# Designing a nanobody against an Emticicia LytTR family regulator

The target is a LytTR family transcriptional regulator from Emticicia, possibly just one domain of the protein.

Target sequence: MNANFNIKNDNLVRVGGHKKFNPSIIVLMEADINYTKVHLNSGKVIYVATNLKKLEERLATNVSFFRSHRSFIINLNHVINTCGEDTIQLANNKTVLVARRRKEALVQKLACLKMAV

The binder is a 124-residue nanobody, numbered sequentially along its chain rather than by an antibody convention.

Starting nanobody: QVQLQESGGGLVQAGGSLRLSCAASGRTFGVFGMGWFRQAPGKEREFVATVNLVFGRAVYADFVKGRFTLSRDNAKNMVYLQMNSLKPEDTAVYYCGAKGLFATGLRPEDFAYWGQGTQVTVSS

Here is the predicted structure of the unmutated complex.
Amino acid sequence: MNANFNIKNDNLVRVGGHKKFNPSIIVLMEADINYTKVHLNSGKVIYVATNLKKLEERLATNVSFFRSHRSFIINLNHVINTCGEDTIQLANNKTVLVARRRKEALVQKLACLKMAV
Amino acid sequence: QVQLQESGGGLVQAGGSLRLSCAASGRTFGVFGMGWFRQAPGKEREFVATVNLVFGRAVYADFVKGRFTLSRDNAKNMVYLQMNSLKPEDTAVYYCGAKGLFATGLRPEDFAYWGQGTQVTVSS
């Protein structure tokens, strides 16, 4: 069962051009050489030119999104488990890295969420 | 700095049920997984079940699937192992273990904290 951190009435997130999505359907955003891959819970992948730095800024007020690595922003509502020392499993069998320096921030954020459940 | 206390063990006839409890106390901020291992005499400690305290997912060893159910109560820092349809080969000391967020393996060395164990004896 995926985590549900009670996100409701979400403002749409503009990921590139005129593309806007409800945050709840975004699983993760992944840097590619020339694009950002926006992975949706449906399994669809949307390619946008907007980089992760700008997307992170747009998401700054959304508590469910976390920049885990220079190549990844993840939605904590779609986390299934942790894998190994530095990876997180998300919905749709996606696995992403957590940079070493980001691990403590992730622990802090998840500890707060653990206390809420 | 984390203390684990098991309870609920005892003697039961084959086919019977027991419910084990494990209470965590102390500095539980960094505890993200809790679970159960067992050790029969002369054998290595073996994985039984674990649950992720944030995401609620439980994982079971193949030999216990369908007979045992692991549940949690985060408000009380408790996990419970409901053991049904018990067999003599389930006889063992059952240990509660706890681990941090990134200790994702199911081996004993992936668990940083342990209780003292509770004896489960299933007679034929």
């Amino acid at each position: 069962m995926n985590a549900n951190f009670n996100i409701k009435n979400d403002n749409l997130v503009r990921v590139g051009g005129h593309k806007k999505f409800n945050p709840s359907i975004i699983v993760l955003m992944e840097a590619d050489i020339n694009y950002t891959k926006v992975h949706l819970n449906s399994g669809k992948v949307i390619y946008v030119a907007t980089n992760l730095k700008k997307l992170e800024e747009r998401l700054a007020t959304n508590v469910s999104f976390f920049r885990s690595h220079r190549s990844f922003i993840i939605n904590l509502n779609h986390v299934i488990n942790t894998c190994g020392e530095d990876t997180i499993q998300l919905a749709n069998n996606k696995t992403v890295l957590v940079a070493r320096r980001r691990k403590e921030a992730l622990v802090q954020k998840l500890a707060c969420l653990k206390m809420a459940v | 700095q984390v203390q684990l206390q098991e309870s609920g063990g005892g003697l039961v006839q084959a086919g019977g049920s027991l419910r084990l409890s494990c209470a965590a106390s102390g500095r539980t901020f960094g505890v993200f997984g809790m679970g159960w291992f067992r050790q029969a005499p002369g054998k290595e400690r073996e994985f039984v079940a674990t649950v992720n305290l944030v995401f609620g997912r439980a994982v079971y060893a193949d030999f216990v699937k369908g007979r045992f159910t692991l549940s949690r109560d985060n408000a009380k820092n408790m996990v419970y192992l409901q053991m049904n349809s018990l067999k003599p080969e389930d006889t063992a000391v059952y240990y509660c273990g706890a681990k941090g967020l990134f200790a994702t393996g199911l081996r004993p060395e992936d668990f940083a904290y342990w209780g003292q164990g509770t004896q489960v004896t299933v007679s034929s």

The site includes a target helix running through Lys103, Val107, Leu110, Ala111 and Lys114, a strand from Ile80 to Thr82 with the loop after it, and the N-terminus around Phe5. All structures and binding effects described here come from computation, not experiment. Each trial is made on the running best and compared with it.

## The CDR loops across the helix and strand

Trial 1 combines T28Y and F29N in CDR1, and the result is expected to be a weaker binder. In the starting design, Thr28 makes a backbone hydrogen bond to target Lys114, while Phe29 rests against target Gln108 and Ala111. The variant cannot be placed reliably, so neither the added bulk at 28 nor the polar amide at 29 can be singled out.

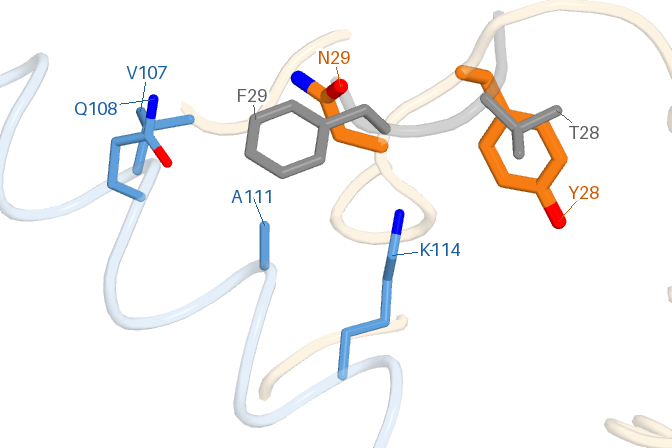
T28Y and F29N, overlaid on the earlier pose near target Gln108, Ala111 and Lys114, with old side chains gray, new ones orange and target residues blue. Dashes in these pictures mark polar contacts in a single prediction; the text follows the consensus of the predictions, so the two can differ.

Trial 2 makes V54Q and R57V in CDR2, also weakening predicted binding. Val54 lies against target Phe5 and Lys114, and Arg57 only grazes target Met1 and Asn81. A longer, polar glutamine may suit the first spot poorly, but the pose is uncertain and the changes are not separated.

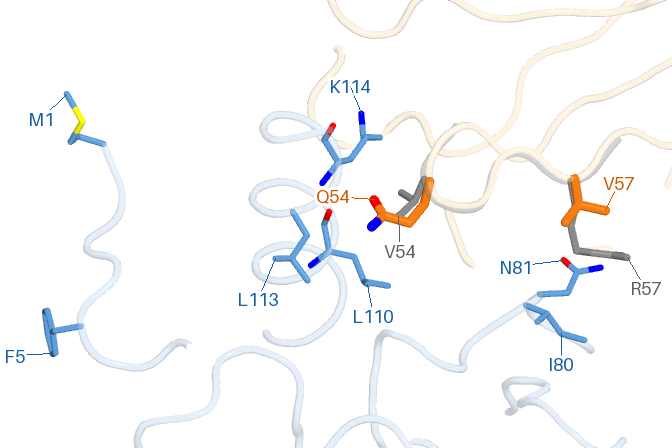
V54Q and R57V beside target Met1, Phe5, Ile80, Asn81 and Lys114.

With F32Q in CDR1, trial 3 is expected to be a weaker binder. Phe32 covers a hydrophobic patch formed by target Val107, Leu110 and Ala111. No dependable pose emerges for glutamine, which probably covers the patch less well than the ring and offers polar groups with no side-chain partner there.

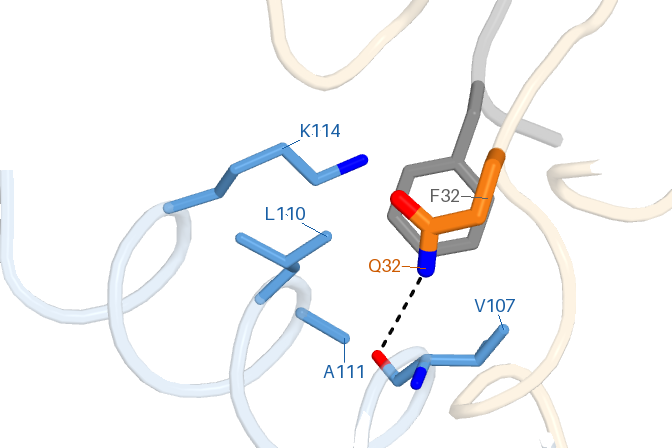
F32Q facing target Val107, Leu110, Ala111 and Lys114.

Trial 4 pairs F29N with F102S in CDR3, and predicted binding again falls. Along with the Phe29 ring, it removes the one that lies against target Thr82, Glu85, Val98 and Lys103. Serine could cover little of that surface, though the variant's placement is unresolved and either change may be responsible. The starting design remains the running best.

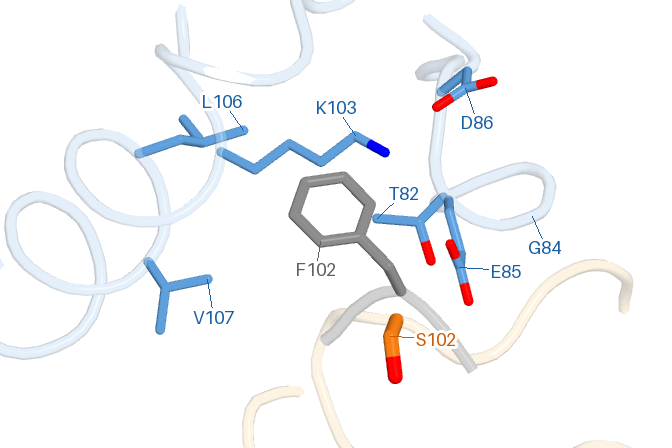
F102S among target Thr82, Glu85 and Lys103.

## CDR1 and CDR2 along the helix

Trial 5 introduces G30R in CDR1, and a stronger binder is expected. Gly30 has no lasting contact with the target, whereas arginine reaches target Glu104 and forms a salt bridge. Elsewhere, binder Val54 gains contact with target Leu110, and binder Phe55 loses contact with target Ile80. The new charge pair is the likeliest source of the gain, and G30R is carried forward.

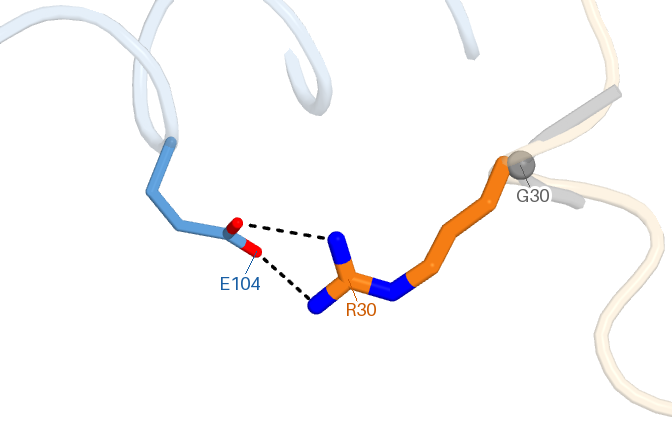
G30R and target Glu104.

V54W, in trial 6, is expected to give a weaker binder. Val54 now sits against target Leu110 and Lys114, and the tryptophan variant has no trustworthy pose. The large indole may simply not fit between CDR2 and the helix.

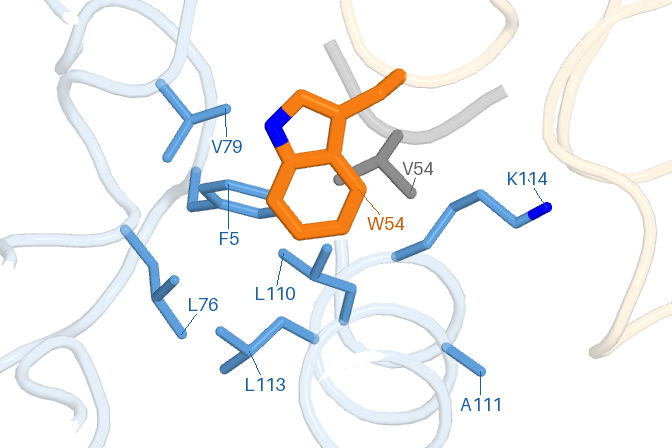
V54W surrounded by target Phe5, Val79, Leu110 and Lys114.

Trial 7 tries F29S and leaves predicted binding about the same. In the running best, Phe29 only brushes target Val107, Ala111 and Lys114, and serine stays in light contact with the last two. Binder Arg30 also settles against target Val107. The ring at 29 appears dispensable here, but the change is not adopted.

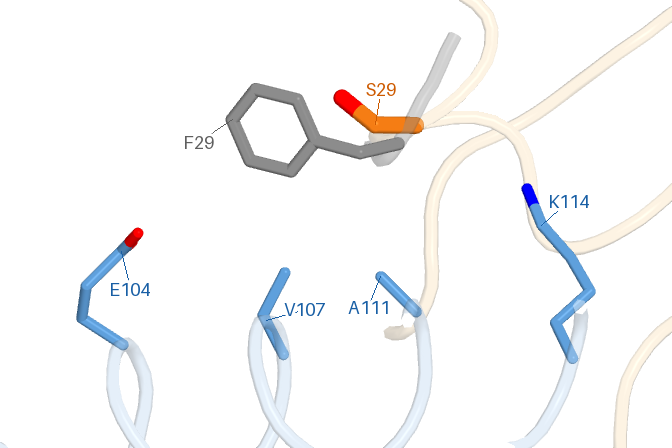
F29S near target Val107, Ala111 and Lys114.

## CDR3 at the strand and adjoining loop

Trial 8 makes L101M, which is expected to be a much weaker binder. Leu101 bridges two parts of the site: its backbone hydrogen-bonds to target Thr82, and it nestles among that residue and target Leu106, Val107 and Leu110. The methionine variant cannot be positioned with confidence. Since both side chains are hydrophobic, the loss suggests that leucine's compact, branched shape matters.

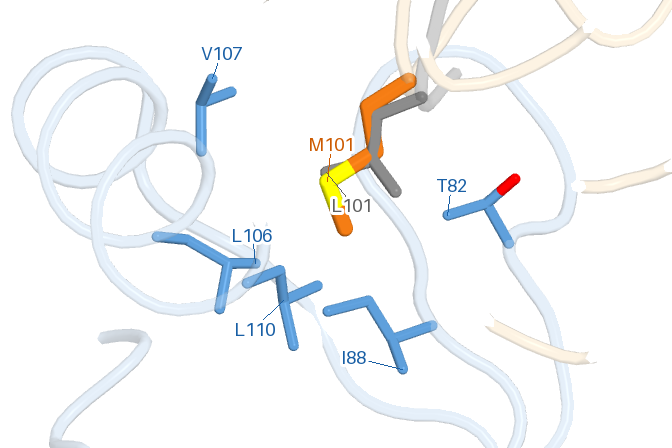
L101M among target Thr82, Leu106, Val107 and Leu110.

F102Y and T104W together, in trial 9, bring a large drop in predicted binding. Binder Phe102 lies against target Thr82, Glu85 and Lys103, and binder Thr104 against target Thr82 and Cys83. Both replacements add bulk, so crowding is plausible. With no reliable pose, it is unclear whether the hydroxyl, the indole or both are at fault.

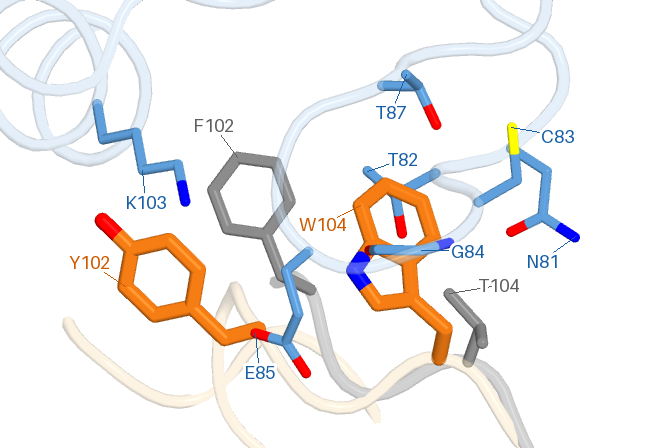
F102Y and T104W, overlaid on the earlier pose near target Thr82, Cys83, Glu85 and Lys103.

Trial 10, T104D, is expected to bind about as well as the running best. Aspartate gives up threonine's contact with target Thr82, keeps Cys83 and hydrogen-bonds to the backbone of target Gly84. Binder Phe102 additionally reaches target Asp86. The new bond may just offset the lost contact and the cost of partly burying a charge. Threonine stays.

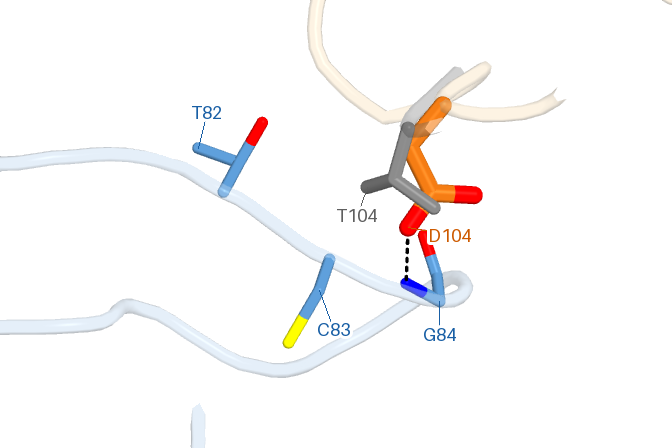
T104D beside target Thr82, Cys83 and Gly84.

## Around the helix end and the strand

In trial 11, F29L is expected to make a weaker binder. Where Phe29 makes only glancing contacts, leucine presses against target Ala111 and Met115 and forms a backbone hydrogen bond to target Lys114. These closer contacts do not explain the loss, and they show that a fuller-looking interface need not be predicted to bind better.

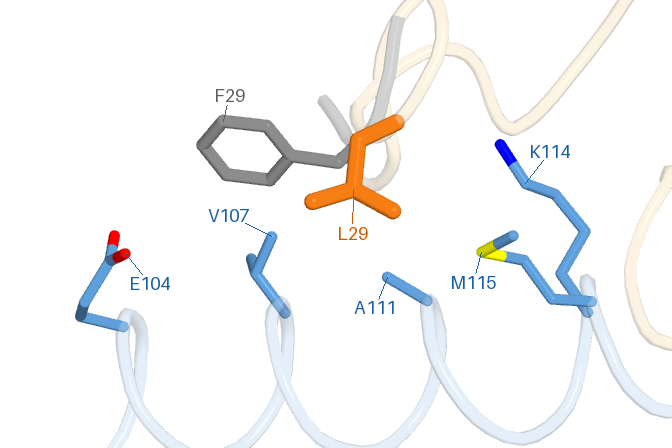
F29L near target Ala111, Lys114 and Met115.

Trial 12 shortens a CDR2 side chain with V54A, and the variant is expected to be a stronger binder. Alanine keeps valine's contact with target Leu110 but no longer touches Lys114. That lysine also loses contact with binder Leu53 and meets binder Phe32 instead, while binder Arg57 comes against target Ile80. The smaller residue may let the neighbouring side chains seat better, consistent with the loss for tryptophan. V54A joins G30R in the running best.

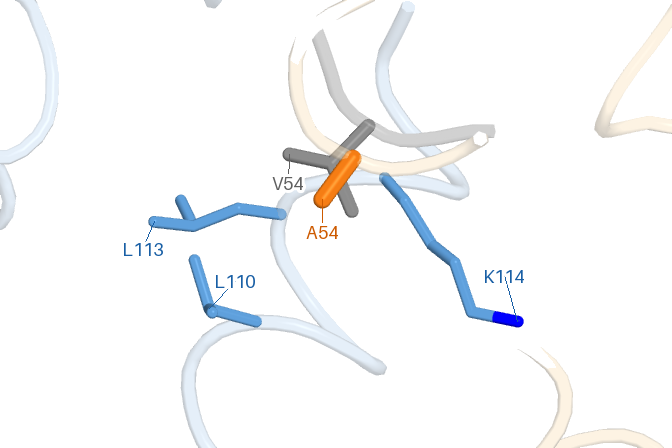
V54A next to target Leu110, Leu113 and Lys114.

Trial 13 combines F29S with R57Y, and a much stronger binder is expected. Arg57 lies against target Ile80, whereas tyrosine spans both Ile80 and Asn81, offering the strand a flat, uncharged surface. Ser29, like the phenylalanine it replaces, only skims target Ala111 and Lys114. Binder Arg30 again gains contact with target Val107, and binder Val31 loses its backbone hydrogen bond to target Lys114.

F29S alone was neutral earlier, which points toward tyrosine as the main contributor. That test preceded V54A, however, and R57Y is never tried alone, so the changes may cooperate. Both are carried forward.

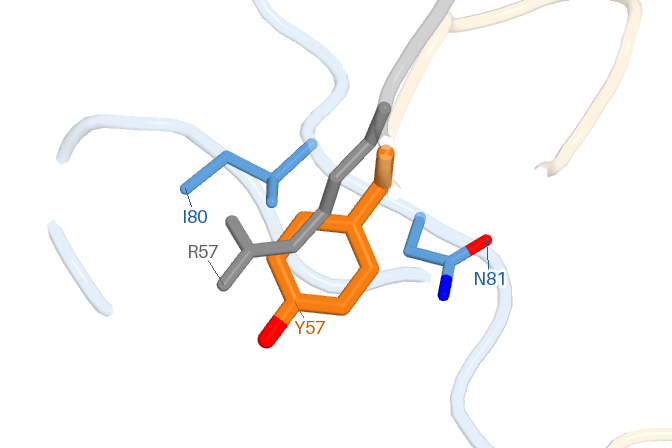
R57Y beside target Ile80 and Asn81.

Restoring valine with A54V in trial 14 is expected to yield a much weaker binder. Valine touches target Lys114 as well as Leu110, and binder Leu53 and Val31 recover their contacts with that lysine, while binder Phe32 loses its own. On the strand, binder Tyr57 leaves target Ile80 and hydrogen-bonds to target Asn81, which loses its bond to binder Asn52. This largely reverses the shifts of trial 12, supporting the inference that even modest bulk at 54 unsettles the surrounding fit.

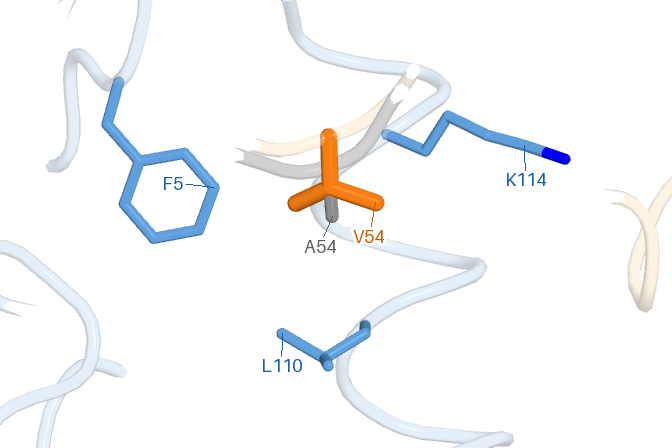
A54V near target Phe5, Leu110 and Lys114.

Trial 15 makes V31I and F32M in CDR1, and predicted binding falls sharply. Val31 only grazes target Lys114, while isoleucine makes a backbone hydrogen bond to it. Methionine keeps Phe32's contacts with target Leu110 and Ala111 but loses Val107 and Lys114, and binder Tyr57 loses contact with target Asn81. Reduced coverage of the helix would fit the result for F32Q, although V31I may contribute. Neither change is kept.

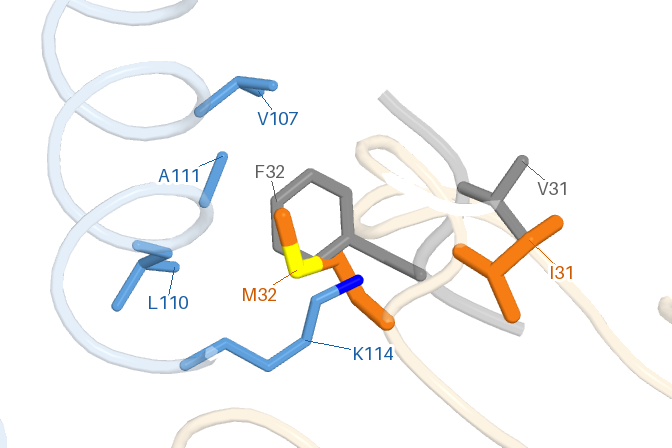
V31I and F32M facing target Val107, Leu110, Ala111 and Lys114.

## What the target asks of a binder

The best design overall comes from trial 13. It carries F29S, G30R, V54A and R57Y, has a confidently modelled interface, and is expected to be a much stronger binder than the starting nanobody.

Final nanobody: QVQLQESGGGLVQAGGSLRLSCAASGRTSRVFGMGWFRQAPGKEREFVATVNLAFGYAVYADFVKGRFTLSRDNAKNMVYLQMNSLKPEDTAVYYCGAKGLFATGLRPEDFAYWGQGTQVTVSS

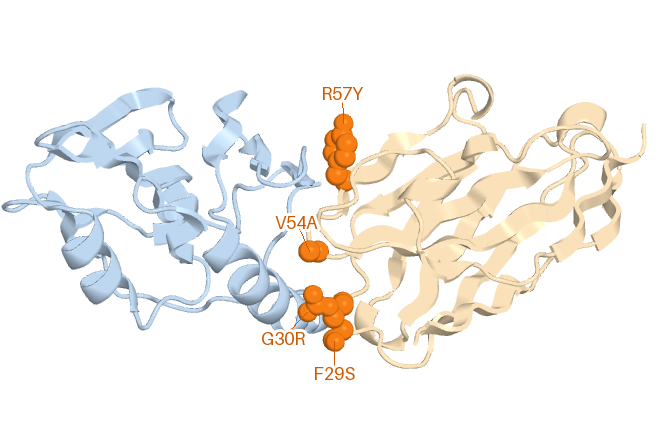
The final complex, with the target pale blue, the binder pale orange and side chains that differ from the start as orange spheres.

The predictions favor close hydrophobic coverage of target Val107, Leu110 and Ala111, with an aromatic ring at binder position 32 and a branched leucine at 101, whose backbone also bonds to target Thr82. Binder Phe102 extends the interface toward target Glu85 and Lys103. Binder Phe55, never varied, covers target Phe5, Val79 and Leu110.

Around this core, the predictions favor arginine at binder position 30 to pair with target Glu104, a small alanine at 54 against target Leu110, and probably tyrosine at 57 over target Ile80 and Asn81. Serine suffices at binder position 29, and either threonine or aspartate suits 104.

They argue against anything larger than alanine at 54, glutamine at 32, methionine at 101, leucine at 29, and enlarging 102 and 104 together. Extra contacts with target Lys114 are a poor guide, since several variants gain them while losing predicted affinity.